Scientist: The target is an LTXXQ motif family protein from Nitrobacteraceae.

Target sequence: MRKTPILLTTAVLLIGTALTGSAGARDRSDRPELTASQMTDQAAARAAQLKADLRLTPEQDKNWPAFEAAVVETWKNQAEQRLAWRNAHAKQPDNVDLIDGMRKEADEQIDRSNAQKKLADAAQPLYNSLDDPQKRRFAAALYRRD

Starting minibinder: SPSISPEEMLLRVIDVVIAAENGELSNDETFDALTGAYWLLQEYGTDEQVSAFRDVLNEFLDQLDAEEAADA

Predicted starting complex, target first:
């Protein structure tokens, strides 16, 4: 039985538009490198969008700053890691030391796991204060893809 | 980390969202597809596209809220 009616058609159109725009900007290796400040600003804007969706009460808002600091750092670090990957791959594809690359990837996985635990610790008080509708929006924003 | 291009990931999400529109997916599966698409749009979309998709996602979450309230 259908549970999500006409809005999914809109979602398909929006995704299709993003694919069209991506095809028009297909030379991603030529994009200007973002600064650490610009990556932080993008992560902060994403966090502000989540805060707006949660519509926190004043009591819940007391838990926001600790979570915000952790999630902004998390999303900034993810953006930095993706940029570093692209730069290494684009600049020297023939010079990859396989074993060194395996070690670097393992170290990055450890760092990501530790950051994830830090984020969970910072998020716990906020999450505990949320009602079920707020928890759904929180989960949607923190969905990890890949 | 990712083994496929963002464009390929978005194409896969389109197929899943079409299946959801046809009534073939659970709410959980639809949630996963929409949040994955939202994440990718934050990486590759314009601010206007991200804002519009956020509205779509929030409308779906409002439907879930209403279903849960009705079941309570």
């Amino acid at each position: 039985m259908r549970k999500t009616p006409i809005l999914l058609t809109t979602a398909v159109l929006l995704i299709g538009t993003a694919l069209t725009g991506s095809a028009g900007a297909r030379d991603r290796s030529d994009r200007p490198e973002l600064t650490a400040s610009q990556m932080t600003d993008q992560a902060a804007a994403r966090a502000a969008q989540l805060k707006a969706d949660l519509r926190l009460t004043p009591e819940q808002d007391k838990n926001w700053p600790a979570f915000e600091a952790a999630v902004v750092e998390t999303w900034k670090n993810q953006a930095e890691q993706r940029l570093a990957w692209r730069n290494a791959h684009a600049k020297q594809p023939d010079n990859v030391d396989l074993i060194d690359g395996m070690r670097k990837e393992a170290d990055e996985q450890i760092d990501r796991s530790n950051a994830q635990k830090k984020l969970a610790d910072a998020a716990q008080p906020l999450y505990n204060s949320l009602d079920d509708p707020q928890k759904r929006r929180f989960a949607a924003a923190l969905y990890r893809r890949d | 980390s990712p083994s496929i291009s963002p464009e390929e990931m978005l194409l896969r999400v389109i197929d899943v969202v079409i299946a959801a529109e046809n009534g073939e997916l659970s709410n959980d599966e639809t949630f996963d597809a929409l949040t994955g698409a939202y994440w990718l749009l934050q990486e590759y979309g314009t601010d206007e596209q991200v804002s519009a998709f956020r509205d779509v996602l929030n409308e779906f979450l409002d439907q879930l809220d209403a279903e849960e309230a009705a079941d309570a």

Colleague: All the structures here are computer models, and every effect on binding is predicted from them rather than measured.

Scientist: The first round substitutes E67->S in the binder. Would that variant lose grip on the target?

Colleague: No, its predicted grip stays about the same. Neither glutamate nor serine at this helix 3 position holds a steady contact with the target. Some packing drops away elsewhere at no evident cost, and the starting design remains the running best.

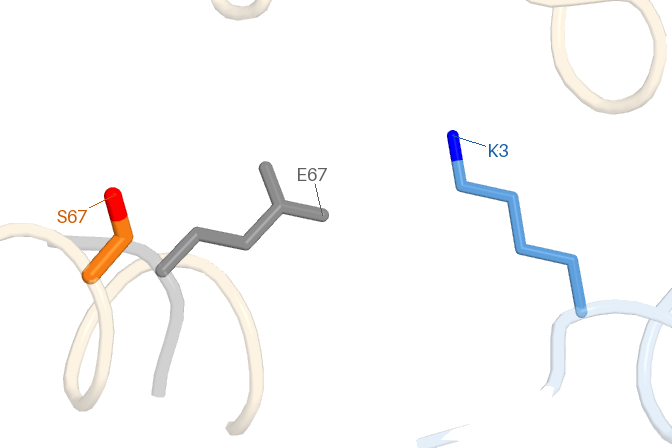
E67->S is shown with target K3, with the old side chain gray, the new one orange and target residues blue. Dashes in these pictures mark polar contacts in a single prediction; the text counts only contacts that most of the models share.

Scientist: Any binding penalty from F60->M?

Colleague: Yes, a large predicted penalty. F60 on binder helix 3 rests against target L7, and with methionine the binder has no reliable placement. A flexible chain may be a poor replacement for the rigid ring, so phenylalanine stays.

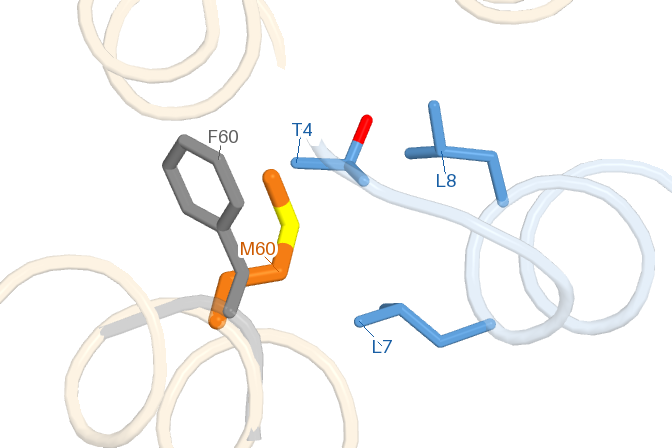
F60->M is overlaid on the earlier design's pose, with target T4, L7 and L8.

Scientist: How does predicted affinity change with N58->Y and L61->R together?

Colleague: It falls sharply, and the pair is dropped. On binder helix 3, N58 hydrogen-bonds to target D53 and L61 lies against target R137. The variant finds no convincing pose. Arginine could repel that target arginine, and tyrosine could be too bulky, but the effects can't be separated.

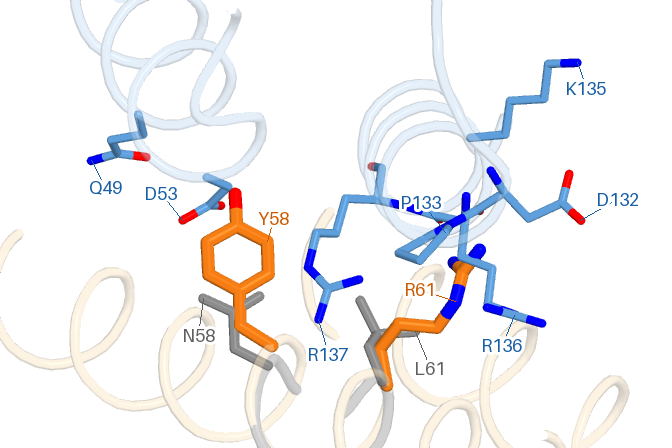
N58->Y and L61->R are overlaid on the earlier pose, with target residues including D53, R136 and R137.

Scientist: Rate I18->A: helps, hurts, or neutral?

Colleague: About neutral in the prediction, so I18 stays. This isoleucine on binder helix 1 only grazes target V12, and alanine makes no lasting contact. The pose shifts, with binder V17 trading target V12 for L7, so gains may offset losses.

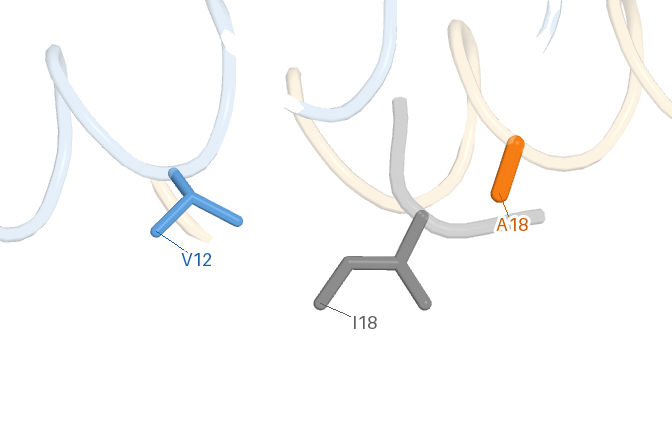
I18->A is shown with target V12.

Scientist: Would a T35->Y variant lose its hold?

Colleague: Yes, its modelled hold loosens greatly, and it is set aside. T35 on binder helix 2 sits against target A140 and Y143. With tyrosine there is no dependable pose, which suggests too little room for a ring.

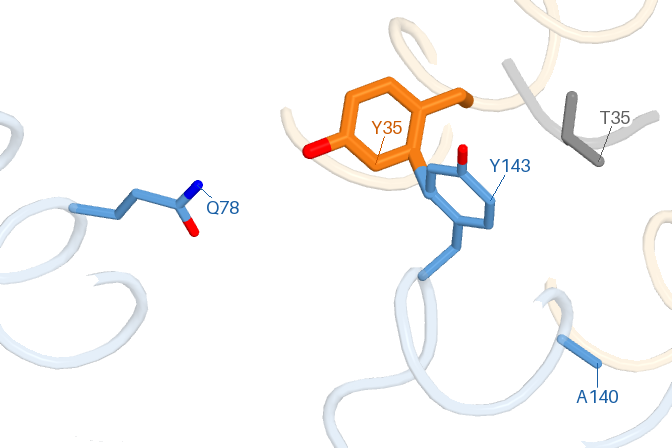
T35->Y is shown with target Q78, A140 and Y143.

Scientist: Does E21->I carry a binding penalty?

Colleague: None to speak of is predicted, and no bonus, so E21 stays. On binder helix 1, it touches target L8 and hydrogen-bonds to target T9. Isoleucine keeps the packing and loses the bond. That bond may be dispensable, or new contacts, such as binder T30 against target L8, may compensate.

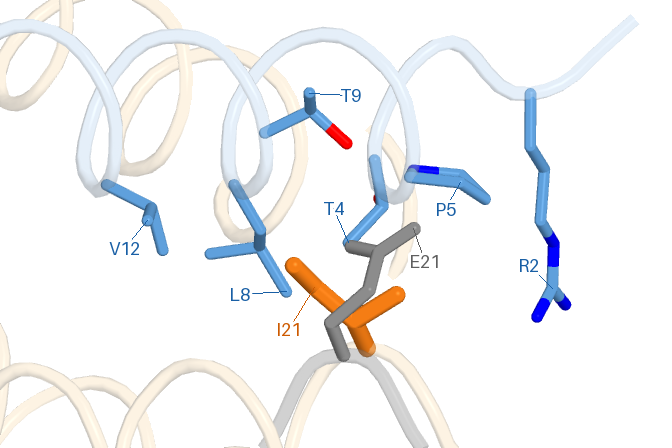
E21->I is shown with target residues including L8 and T9.

Scientist: Describe what A52->S does to predicted affinity.

Colleague: It holds roughly steady, and the starting design still leads. Either residue on binder helix 3 meets target L14, so the added hydroxyl appears to matter little.

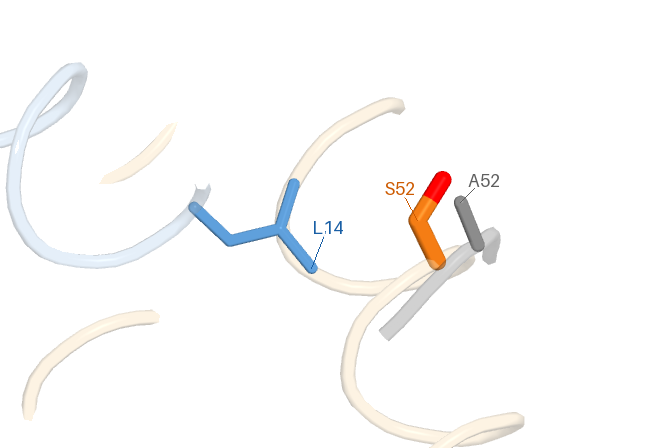
A52->S is shown with target L14.

Scientist: Does T35->S help, hurt, or do neither?

Colleague: It helps predicted binding, and this becomes the running best. Serine keeps threonine's contacts with target A140 and Y143, so the contacts don't explain the gain. Since tyrosine does so poorly here, a fair inference is that space is tight and shedding a methyl group eases the fit.

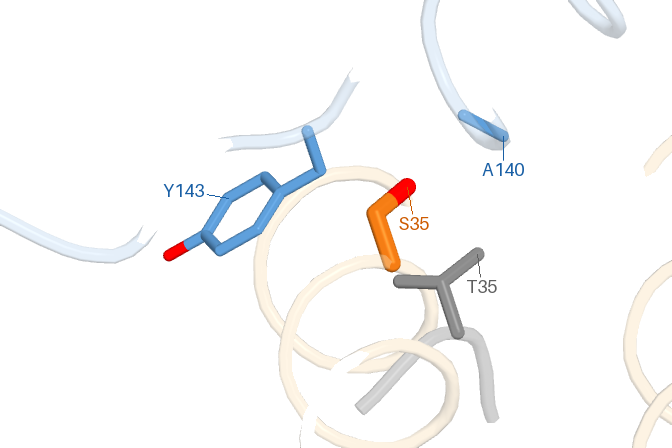
T35->S is shown with target A140 and Y143.

Scientist: With S35 in place, would R54->K loosen the grip?

Colleague: Yes, the predicted grip loosens, so R54 stays. Lysine on binder helix 3 preserves the salt bridge to target D53 and touches target Q49, but binder N58 loses its hydrogen bond to D53. Arginine's broad charged tip may organize this polar patch better.

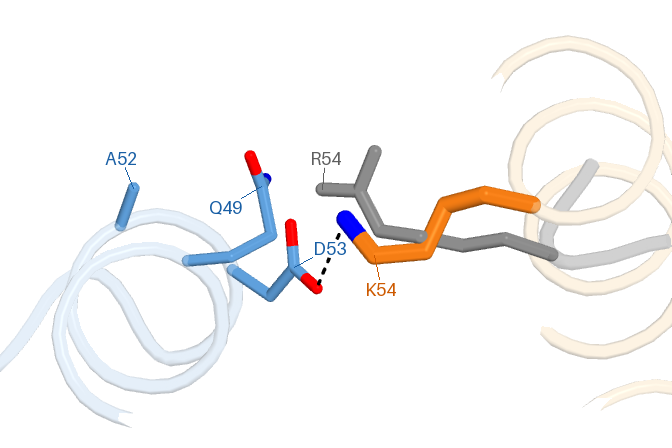
R54->K is shown with target Q49, A52 and D53.

Scientist: Is there a cost to L61->E?

Colleague: Yes, a heavy predicted cost, and L61 is retained. Leucine lies along target R137, whereas the glutamate variant has no trustworthy pose, despite a charge that could pair with arginine. Arginine also has a hydrocarbon stem, and nonpolar packing against it may be what counts here.

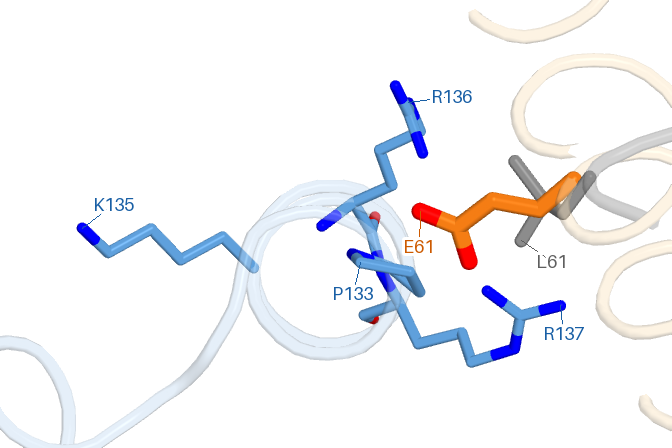
L61->E is overlaid on the earlier pose, with target P133, K135, R136 and R137.

Scientist: What happens to predicted affinity with E21->Y plus D65->E?

Colleague: It drops steeply, and neither is kept. In the running best, binder E21 touches target L7 and L8 and hydrogen-bonds to L8's backbone. D65 on binder helix 3 meets target P133 and forms salt bridges with target R136 and R137. The variant can't be placed with confidence. Either the bulky ring or the longer acid could be responsible.

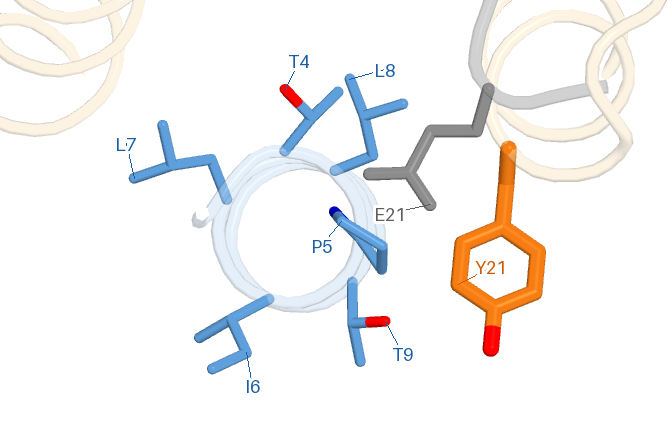
E21->Y is shown with target T4 through T9.

Scientist: How would you rate W39->Q?

Colleague: It is predicted to help, and joins S35 in the running best. W39 on binder helix 2 presses against target Y143 and R145, while glutamine only brushes those and target R46 and R144. A smaller polar group may suit these arginine-rich surroundings, though the lighter contacts alone don't explain the improvement.

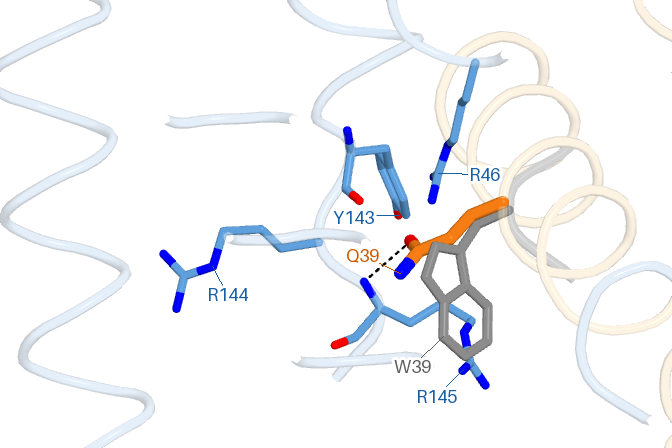
W39->Q is shown with target R46, Y143, R144 and R145.

Scientist: Would the binder lose grip with both L61->W and L64->W?

Colleague: Yes, its computed grip is far weaker, so both leucines stay. On binder helix 3, L61 and L64 lie against target R137 and R136 respectively. The tryptophan variant settles into no clear pose, perhaps from crowding, though neither ring can be blamed individually.

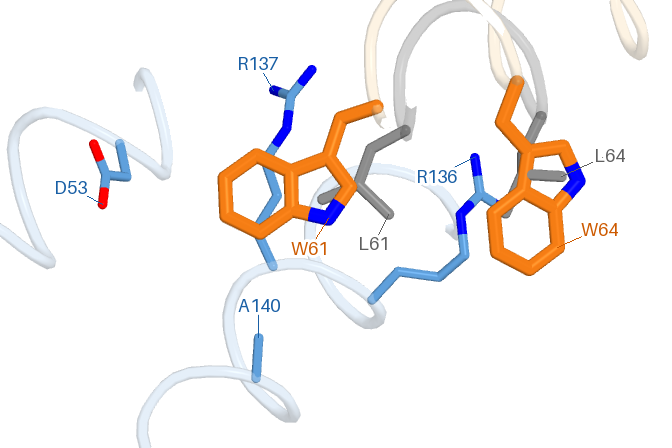
L61->W and L64->W are shown with target D53, R136, R137 and A140.

Scientist: Any penalty from P2->L with D55->R?

Colleague: Yes, a penalty is predicted, and the running best stands. P2, in a binder loop, skims target W85, while leucine has no stable contact. On binder helix 3, D55 has no steady partner, but arginine reaches target L14. Binder A52 also gains contact with L14, while binder V56 loses target L7. Which substitution does the harm is unclear.

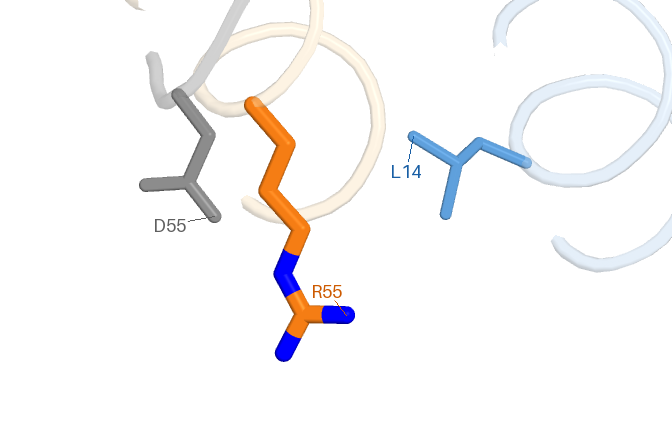
D55->R is shown with target L14.

Scientist: Describe the change in predicted affinity from Q42->D.

Colleague: It falls a long way, so aspartate is not adopted. Q42 on binder helix 2 rests against target R46, and aspartate makes a salt bridge there. Elsewhere, though, binder N58 loses its hydrogen bond to target D53, and binder E68 comes near the like-charged target D132. Those changes may outweigh the new bridge.

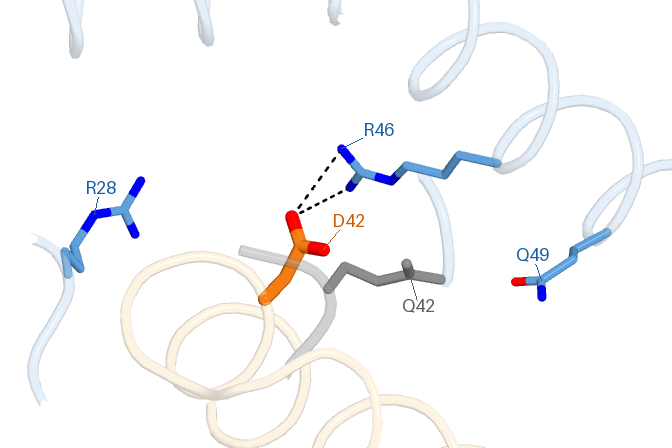
Q42->D is shown with target R28, R46 and Q49.

Scientist: Rate G36->A together with Q42->N.

Colleague: The pair helps in the prediction, and both enter the running best. On binder helix 2, G36 has only glancing contact with target Y143 and R145, whereas alanine packs against Y143. Asparagine keeps glutamine's contact with target R46. The pose shifts, bringing binder I18, E21 and L34 against target V12, T9 and L8 respectively. Alanine may fill a gap and steady the helix, but the credit belongs to the pair.

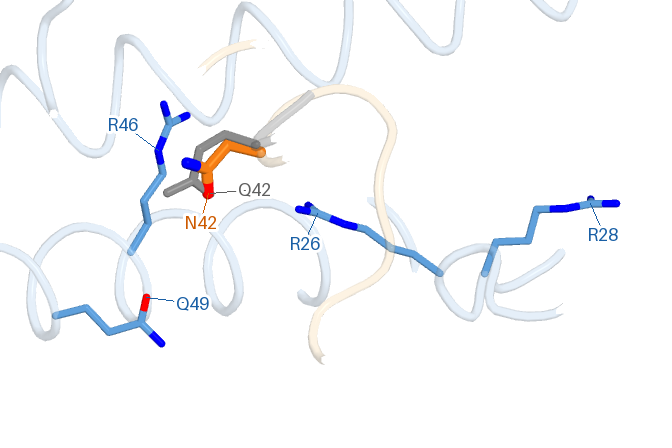
Q42->N is shown with target R26, R28, R46 and Q49.

Scientist: If the F53->M variant were made, would its hold weaken?

Colleague: Yes, it is expected to weaken, so F53 stays. The ring on binder helix 3 spans target A11, L14 and I15, and methionine misses I15. Contacts also rearrange elsewhere, with binder L64 losing target R136. The broad ring probably covers this nonpolar patch better.

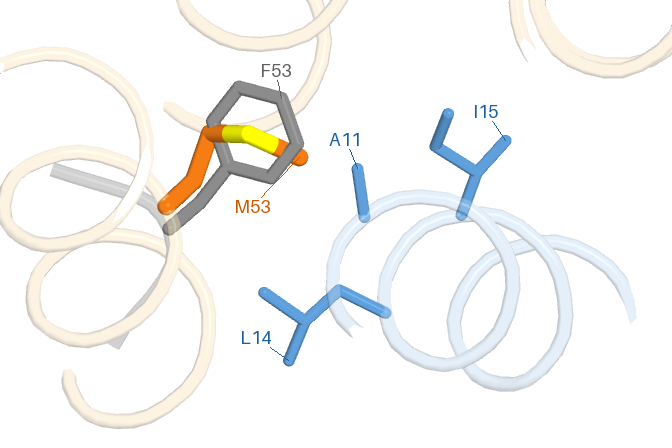
F53->M is shown with target A11, L14 and I15.

Scientist: Which design is best overall?

Colleague: The one carrying T35->S, G36->A, W39->Q and Q42->N. Its predicted binding is far better than the starting design's, and its interface is modelled with confidence.

Final sequence: SPSISPEEMLLRVIDVVIAAENGELSNDETFDALSAAYQLLNEYGTDEQVSAFRDVLNEFLDQLDAEEAADA

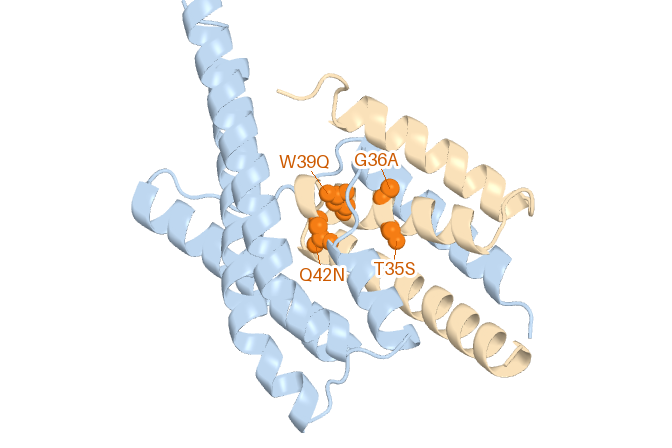
The final complex is shown with the target pale blue, the binder pale orange and the side chains that differ from the start as orange spheres.

Scientist: So what does this target want from a binder?

Colleague: The predictions favor nonpolar cover for the target's helix from L7 to L19, supplied by binder residues such as L10, I14, F53 and V56. They prefer phenylalanine to methionine at binder positions 53 and 60, although F60 has no steady target contact in the final model.

Near target A140, Y143 and R145, they favor modest side chains on binder helix 2: serine at 35 and glutamine at 39. Alanine at 36 is favored in combination with a neutral asparagine at 42, facing target R46.

On binder helix 3, they favor arginine at 54 toward target D53, which binder N58 also engages. The best design keeps binder L61 and L64 against target R137 and R136, with binder D62, D65 and E68 supplying the salt bridges.

The choices to avoid in the binder, by these predictions, are a bulky ring at 35, lysine at 54, and an acid at 42 or 61 merely because a target arginine is nearby.